Antibody variants against a MIP18 family-like domain-containing protein

The target is a MIP18 family-like domain-containing protein from Chloroflexota.

Target sequence: MSMAEMSDRERLIRESLREVVDPEIGLDVIALGLVEEVNFQDDQDQIEIKMLLTTPFCPYAPWMVQQVREKAAESEPGQGKTVEVEVLPKPWDPTMMEDPSLLGFGTGGW

Starting antibody Fv, with VH and VL each numbered sequentially along the chain: VH: QVQLVQSGAEVKKPGASVKVSCKAFGYTFNKFVIHWVRQAPGQGLEWVGWIDGNGTITKYAQKFQGRVTMTRDTSISTAYMELSRLRSDDTAVYYCARRLGPFNPDLSMVWGQGTMVTVSS VL: DIQMTQSPSSVSASVGDRVTIACRASQDIDNYLNWYQQRPGKAPQLLIYAASRLASGVPSRFSGSGSGTDFTLTINSLQPEDFATYYCQQSYDPILTFGGGTKLEIK

Here is the predicted structure of the unmutated complex.
């Protein structure tokens, strides 16, 4: 997701989500590029978040999804909204990260 | 390939503390979650806890709350588990483990060689 | 903590037999249930993840089933290398827990 075209309220949601850390890797879900979409459905007072997992059957997945839901709801744009989180079947790839070099991608340090 | 190397065996008296180290080799990135699992002689596996890659989040099994502390030093790729107020039933092999890697589609783990901690009078 | 109850604690069987091992969770864990095999003197190895998916390199004679609270590991046509201890382990909650184990012995 390009940060340059992002609404202020989407930016605030994404900043709140930096508090959600993938316990397996130790990087937050935004740094990992796990948050694909943040959609505001204002006619339903709803925020829809579409995200990936680094591993589809990650043992922390239910906890991470709940943390994403909770942190988005605690944010300023999330006040008074229902937050729905959908895990997409799209496979995660390290090039989706803000800085893929943190995992040694493309260097042989993996 | 990542390899986990643990500190050597320890003999302790009841009431003492032990600190086991687990150092990762084979990759430059050292922020993976480290799990600690123990196994008493002839007994089953028992999960002790895990520490996240940055050392800011820990989760411990209820029976170890208040007695276990997990820390890490990412500058030397090393995780630590400290268990205090040792009792004879803490005698076990203590393993560290981590996920094989984010590209592994299954949940396979890399295990350390184990550290025997013996608690006896 | 989510309690995991395995049964039986041990089973004697012959090469070629079919063996079934049960695991029950104290709460609904969806399909976040793993099975590990541990041979004597070795570290555990993952057999099955997500209740029914085989880990890499695991023979097809192993299968897993179940969801929610009740899970089963089945070994068809038991081989000599299958005599080991088997553990279920839930991964629904970040506080992980193992079952008590099932020791599979040669009759």
């Amino acid at each position: 997701m390009s940060m340059a075209e992002m609404s202020d309220r989407e930016r605030l949601i994404r900043e709140s989500l930096r508090e959600v850390v993938d316990p397996e890797i130790g990087l937050d879900v935004i740094a990992l590029g796990l948050v694909e979409e943040v959609n505001f459905q204002d006619d339903q007072d709803q925020i829809e978040i579409k995200m990936l997992l680094t591993t589809p059957f990650c043992p922390y997945a239910p906890w991470m999804v709940q943390q994403v839901r909770e942190k988005a709801a605690e944010s300023e744009p999330g006040q008074g909204k229902t937050v729905e989180v959908e895990v997409l079947p799209k496979p995660w790839d390290p090039t989706m990260m803000e800085d893929p070099s943190l995992l040694g991608f493309g260097t042989g340090g993996w | 390939q990542v390899q986990l190397v643990q500190s050597g065996a320890e003999v302790k008296k009841p009431g003492a503390s032990v600190k086991v180290s687990c150092k990762a080799f084979g990759y430059t990135f050292n922020k993976f979650v480290i799990h600690w699992v123990r196994q008493a002689p002839g007994q089953g596996l028992e999960w002790v806890g895990w520490i996240d890659g940055n050392g800011t989040i820990t989760k411990y099994a209820q029976k170890f709350q208040g007695r276990v502390t997990m820390t890490r030093d990412t500058s030397i790729s090393t995780a630590y588990m400290e268990l205090s107020r040792l009792r004879s039933d803490d005698t076990a092999v203590y393993y560290c483990a981590r996920r094989l890697g984010p590209f592994n589609p299954d949940l396979s783990m890399v295990w350390g060689q184990g550290t025997m901690v013996t608690v006896s009078s | 903590d989510i309690q995991m109850t395995q049964s039986p604690s041990s089973v004697s069987a012959s090469v070629g037999d079919r063996v079934t091992i049960a695991c029950r969770a104290s709460q609904d864990i969806d399909n976040y249930l793993n099975w590990y095999q541990q041979r004597p003197g070795k570290a555990p190895q993952l057999l099955i993840y997500a209740a029914s998916r085989l880990a890499s390199g695991v023979p097809s004679r192993f299968s897993g089933s179940g969801s929610g609270t009740d899970f089963t590991l089945t070994i068809n046509s038991l081989q000599p290398e299958d005599f080991a201890t088997y553990y279920c382990q839930q991964s629904y909650d970040p506080i992980l827990t193992f079952g008590g184990g099932t020791k599979l012995e040669i009759k």

Nothing here has been measured at the bench: all structures and effects on binding are computed predictions.

Problem 1. Does lysine in place of VH Val33, in CDR-H1, bring about stronger predicted binding than that of the starting design?

Solution. No, predicted binding weakens, and the starting design remains the current lead. A compact hydrophobic side chain becomes long and positively charged. Neither design can be placed reliably on the target, so no contact explains the loss.

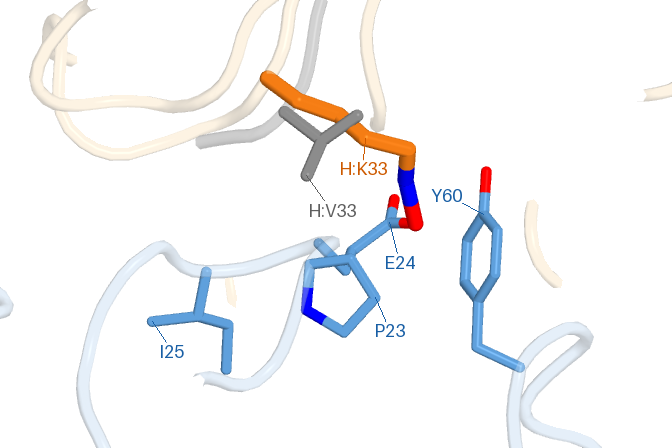
Lysine in place of VH Val33, with the old side chain gray, the new one orange, and target Pro23, Glu24, Ile25 and Tyr60 blue. Only one of the repeated predictions is pictured each time, with dashes for its possible hydrogen bonds; the discussion ignores those that don't recur across predictions.

Problem 2. Would a variant with valine in place of VH Trp50, in CDR-H2, be preferred over the current lead for engaging the target?

Solution. No, the current lead is predicted to bind better and is kept. Valine offers much less surface than tryptophan's double ring, which may matter, but the position of both antibodies on the target is uncertain.

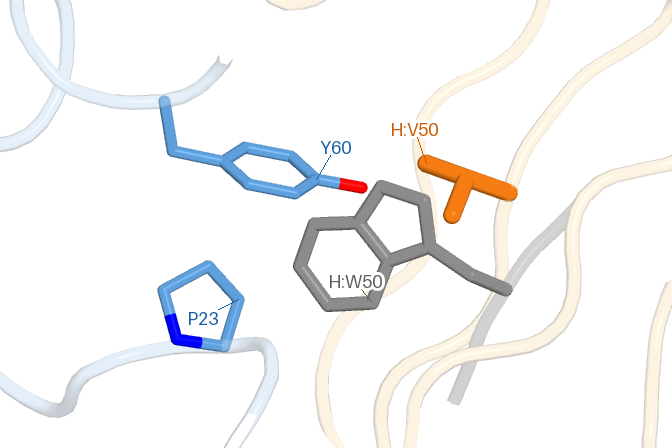
Valine in place of VH Trp50, with target Pro23 and Tyr60.

Problem 3. Does tyrosine in place of VH Arg99, in CDR-H3, make the antibody a weaker binder in the model?

Solution. Yes, it is modelled as weaker, so arginine stays. The substitution exchanges a flexible, positive side chain for a neutral aromatic one. Without a dependable structure of either complex, the effects of charge and shape cannot be separated.

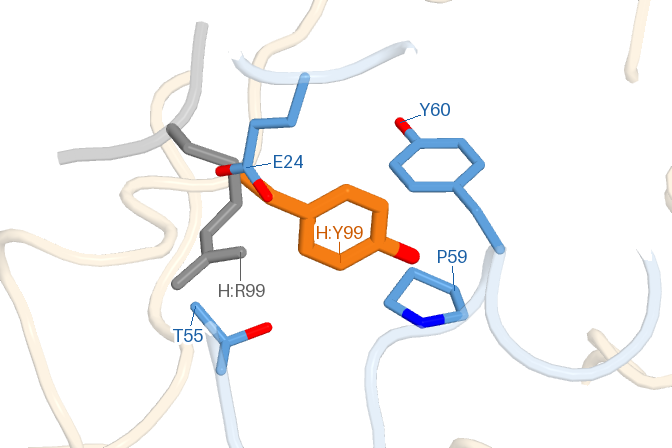
Tyrosine in place of VH Arg99, with target Glu24, Thr55, Pro59 and Tyr60.

Problem 4. Does leucine in place of VH Trp50 give stronger computed binding than that of the current lead?

Solution. No, computed binding weakens, and the substitution is dropped. Leucine is larger than valine, yet it too falls short of tryptophan. Hydrophobic character alone seems insufficient here, although there are no trustworthy contacts to check this against.

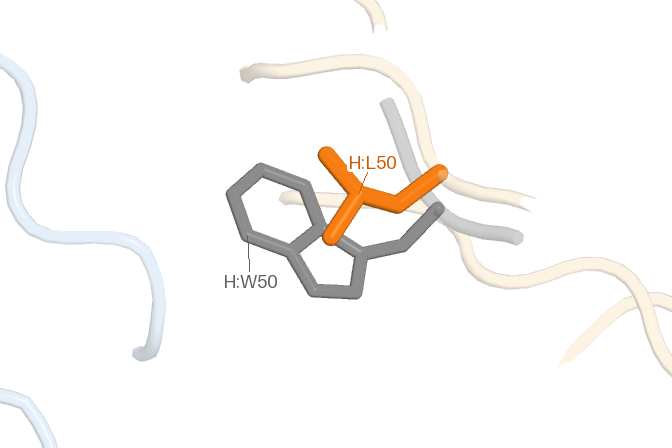
Leucine in place of VH Trp50, with the old binder laid onto the new pose and no target residue near enough to draw.

Problem 5. Would arginine in place of VH Val33 be preferred for engaging the target?

Solution. No, the current lead is expected to bind better, and valine stays. Arginine and lysine both do worse, suggesting that long, positive side chains suit this position poorly. How either antibody meets the target remains unresolved.

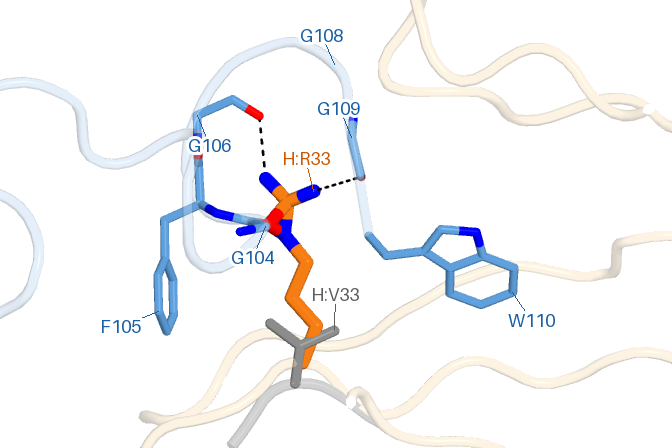
Arginine in place of VH Val33, with the old binder laid onto the new pose and target Phe105, Trp110 and nearby glycines drawn.

Problem 6. Does isoleucine in place of VH Trp50 make this a weaker predicted binder?

Solution. Yes, weaker binding is predicted, so tryptophan is retained. Valine, leucine and isoleucine all lose to it, which points to a need for a large or aromatic side chain. That inference rests on the outcomes alone, since the docking is still uncertain.

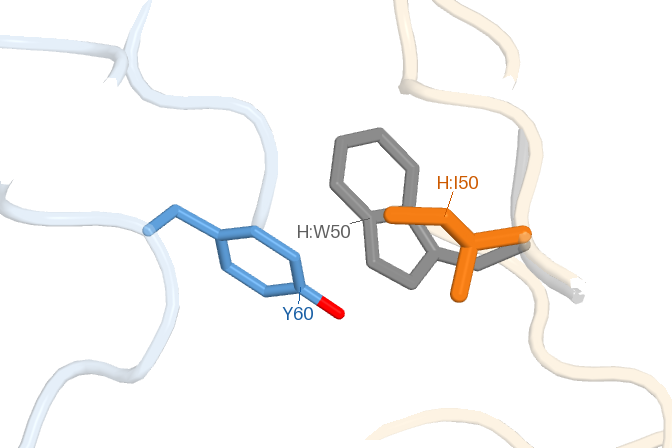
Isoleucine in place of VH Trp50, with target Tyr60 and the old binder laid onto the new pose.

Problem 7. Does isoleucine in place of VH Phe103, in CDR-H3, bring about stronger modelled binding?

Solution. No; modelled binding roughly matches that of the current lead, which keeps its place. One hydrophobic side chain may stand in for another here, but with neither antibody settled on the target, the tie says little about what the ring can do.

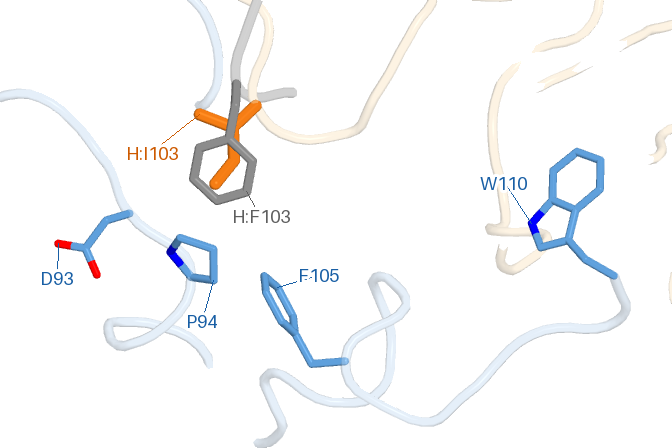
Isoleucine in place of VH Phe103, with target Asp93, Pro94, Phe105 and Trp110.

Problem 8. Would a variant with glycine in place of VH Phe32, in CDR-H1, be preferred over the current lead?

Solution. Yes, it is predicted to bind far better and becomes the current lead. The antibody now takes a well-defined position, with VH Gly32 just grazing Glu24 in a target loop. So light a contact hardly explains the gain. More plausibly, the bulky ring obstructs the approach, or glycine, having no side chain, allows a backbone shape that phenylalanine resists.

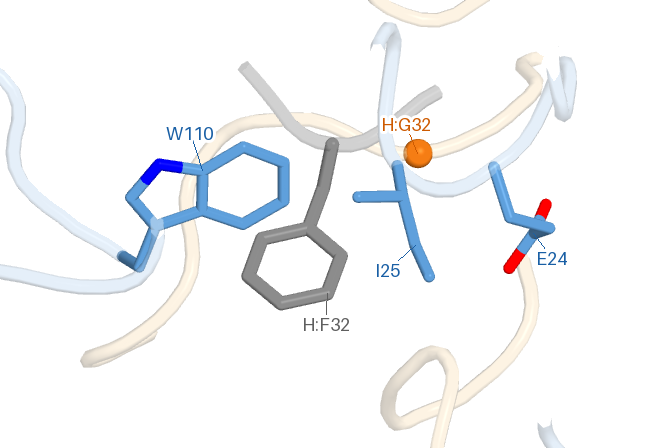
Glycine in place of VH Phe32, with target Glu24, Ile25 and Trp110.

Problem 9. Does proline in place of VL Tyr92, in CDR-L3, weaken computed binding?

Solution. Yes, computed binding is weaker, and tyrosine stays. The tyrosine rests against Pro62 in a target helix, whereas the new proline only brushes target Pro59 and Pro62. Aromatic faces pair well with proline rings, so lost packing may contribute. Proline also restricts the backbone and could distort the antibody loop.

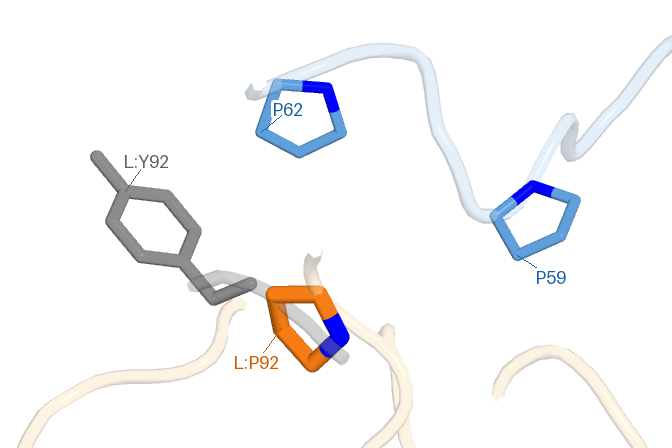
Proline in place of VL Tyr92, with target Pro59 and Pro62.

Problem 10. Does serine in place of VL Pro94, in CDR-L3, bring about stronger predicted binding?

Solution. No; predicted binding is about the same, and the current lead stands. Both residues lie against target Trp63. Elsewhere, packing is lost between VH Phe29 and target Trp110, VH Trp50 and target Tyr60, and VL Tyr92 and target Pro62. The contacts do not explain why this costs so little, which is a caution against resting an explanation on any single one.

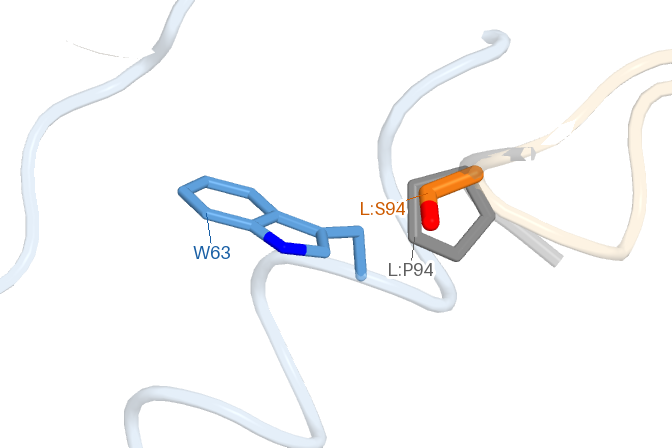
Serine in place of VL Pro94, with target Trp63.

Problem 11. Would a variant with alanine in place of VH Val33 be preferred for engaging the target?

Solution. No, the current lead binds better in the model and is retained. Valine nestles against target Pro23, Glu24 and Tyr60. Alanine keeps only Pro23, with which it adds a hydrogen bond between backbones, while VL Tyr32 gains contact with target Ala61. These additions apparently fail to offset the lost packing. Taken with lysine and arginine, this suggests a site suited to a medium-sized hydrophobic side chain.

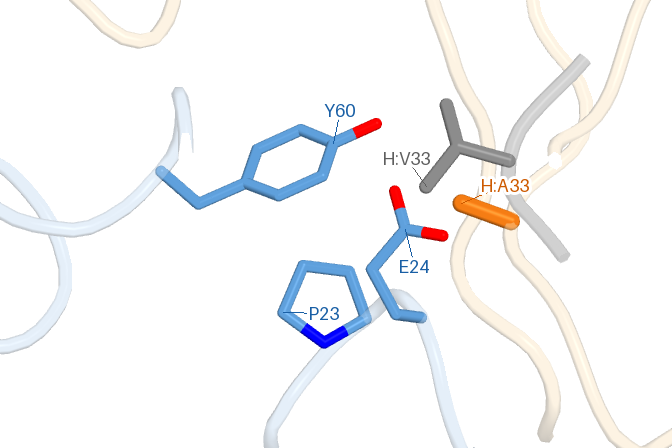
Alanine in place of VH Val33, with target Pro23, Glu24 and Tyr60.

Problem 12. Does leucine in place of VL Ala50, in CDR-L2, make the antibody a weaker predicted binder?

Solution. Yes, it is predicted to be weaker, so alanine stays. Both side chains meet target Phe57, and leucine gains no new partner, while VH Ile57 loses its contact with target Trp63. The extra bulk may nudge the antibody out of position, loosening the fit elsewhere.

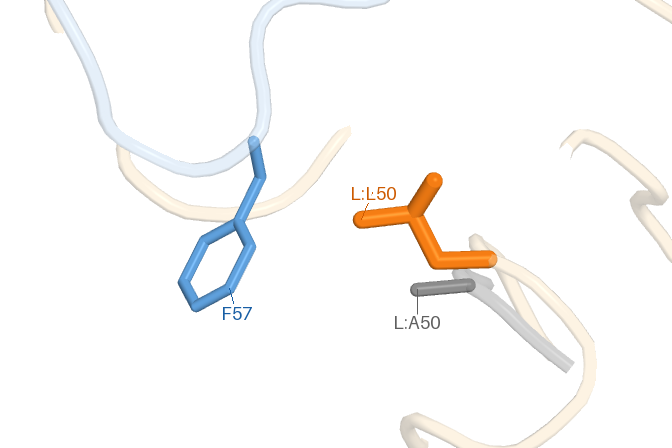
Leucine in place of VL Ala50, with target Phe57.

Problem 13. Does arginine in place of VH Asp52, in CDR-H2, give stronger modelled binding than that of the current lead?

Solution. No, modelled binding weakens greatly, and the variant is set aside. Aspartate sits against target Pro23; with arginine, the antibody no longer has a reliable placement. A much longer side chain may not fit beside this target loop, though the reversal of charge could also be responsible.

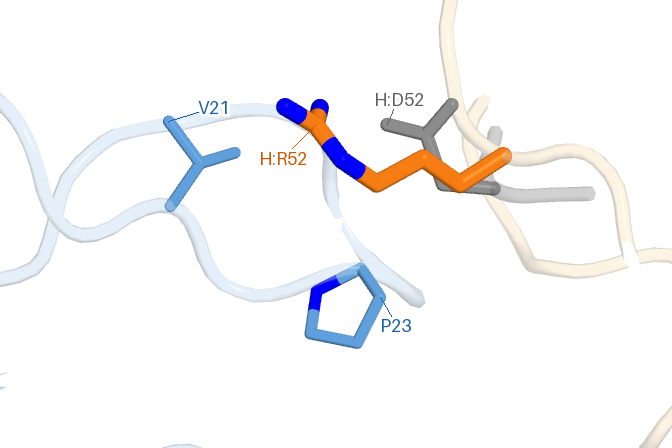
Arginine in place of VH Asp52, with the variant laid onto the earlier design's pose beside target Val21 and Pro23.

Problem 14. Would a variant with glutamate in place of VH Phe103 be preferred over the current lead?

Solution. No, the current lead is expected to bind far better and is kept. Its phenylalanine lies against target Ile25, Trp92 and Leu103, a hydrophobic cluster, whereas the glutamate variant cannot be docked with confidence. Burying a charge among those residues would probably be costly. The earlier tie with isoleucine fits a preference for hydrophobic groups, though that comparison involves an antibody without VH Gly32.

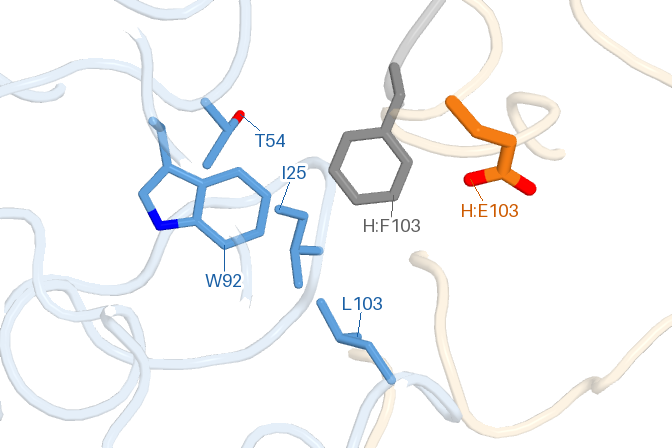
Glutamate in place of VH Phe103, with target Ile25, Thr54, Trp92 and Leu103.

Problem 15. Does tyrosine in place of VL Ser91, in CDR-L3, make this a weaker binder in the model?

Solution. No, it is modelled as a stronger one and becomes the current lead. Serine scarcely reaches target Pro59 and Pro62, while tyrosine packs against Pro59. The ring probably fills space that serine leaves open and gives the target's proline a flat face to rest on.

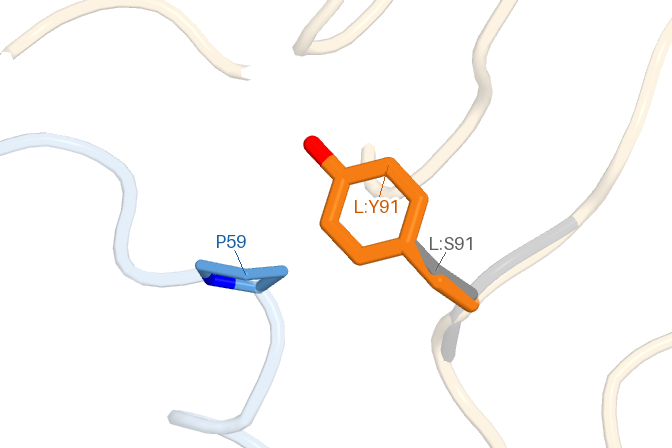
Tyrosine in place of VL Ser91, with target Pro59.

Problem 16. Does asparagine in place of VL Arg53, in CDR-L2, bring about stronger computed binding?

Solution. No; computed binding is essentially level with that of the current lead, so arginine remains. Either side chain leans on target Phe57. This contact seems to need neither arginine's full length nor its positive charge.

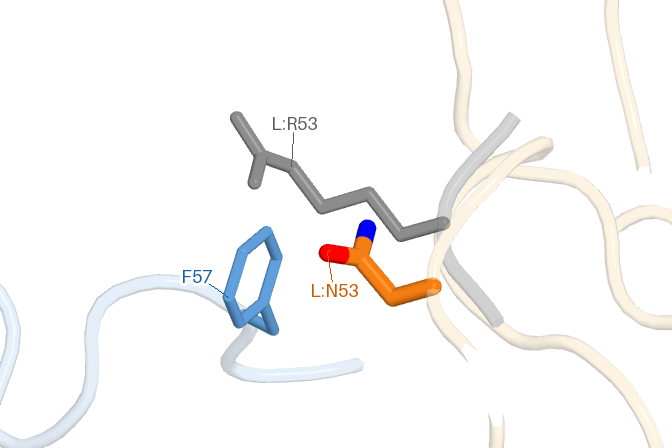
Asparagine in place of VL Arg53, with target Phe57.

Problem 17. Would a variant with arginine in place of VL Leu96, in CDR-L3, be preferred for engaging the target?

Solution. Yes, it is predicted to bind better and becomes the current lead. Leucine makes no consistent contact with the target. Arginine hydrogen-bonds to the backbone of target Pro59 and lies against target Tyr60, and VH Gly32 gains a hydrogen bond from its backbone to that of target Glu24. Arginine's reach and ability to donate hydrogen bonds likely help, since a backbone carbonyl offers a polar partner even within a hydrophobic loop.

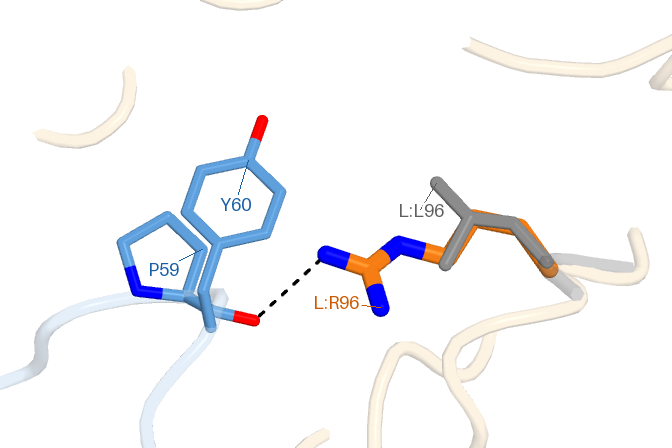
Arginine in place of VL Leu96, with target Pro59 and Tyr60.

The best design overall carries glycine in place of VH Phe32, tyrosine in place of VL Ser91 and arginine in place of VL Leu96. It is predicted to bind far better than the starting design, and its interface is modelled with confidence.

Its sequence: VH: QVQLVQSGAEVKKPGASVKVSCKAFGYTFNKGVIHWVRQAPGQGLEWVGWIDGNGTITKYAQKFQGRVTMTRDTSISTAYMELSRLRSDDTAVYYCARRLGPFNPDLSMVWGQGTMVTVSS VL: DIQMTQSPSSVSASVGDRVTIACRASQDIDNYLNWYQQRPGKAPQLLIYAASRLASGVPSRFSGSGSGTDFTLTINSLQPEDFATYYCQQYYDPIRTFGGGTKLEIK

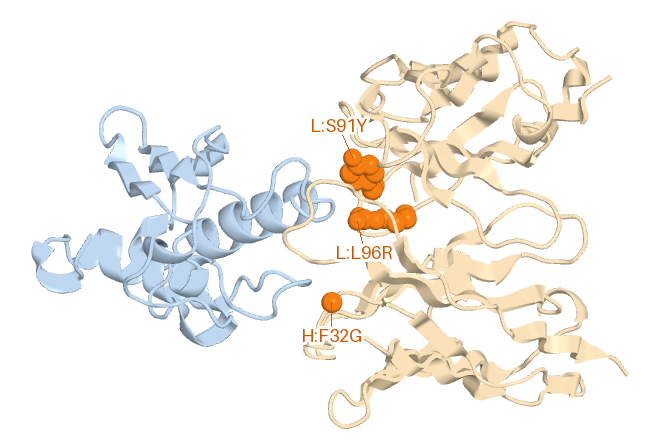
The whole final complex, with the target pale blue, the binder pale orange and the side chains that differ from the start as orange spheres.

The predictions favor a close fit to the target loop from Pro23 to Gly26. VH Gly32 and Gly53 form backbone hydrogen bonds with target Glu24 and Pro23, respectively, and VH Asn54 bonds to the backbone of target Gly26. Around them, the preferred side chains are a compact valine at VH 33, a broad tryptophan at VH 50 spanning target Pro23 and Tyr60, a short aspartate at VH 52, and arginine at VH 99, which forms a salt bridge with target Glu24. A hydrophobic group is favored at VH 103, where phenylalanine meets target Ile25, Thr54, Trp92 and Phe105 in the final complex.

Along the target stretch from Phe57 to Trp63, the predictions favor aromatic rings at VL 91 and 92 against target Pro59 and Pro62, a long hydrogen-bond donor at VL 96, and a small residue at VL 50 beside target Phe57. VH His35 adds a hydrogen bond to target Tyr60, and VH Ile57 and Lys59 rest on target Trp63, though no variant tests these. VL 53 tolerates asparagine, and VL 94 tolerates serine.

The predictions weigh most heavily against phenylalanine at VH 32, arginine at VH 52 and glutamate at VH 103. They also disfavor smaller aliphatic residues at VH 50, very small or long positive ones at VH 33, tyrosine at VH 99, leucine at VL 50 and proline at VL 92.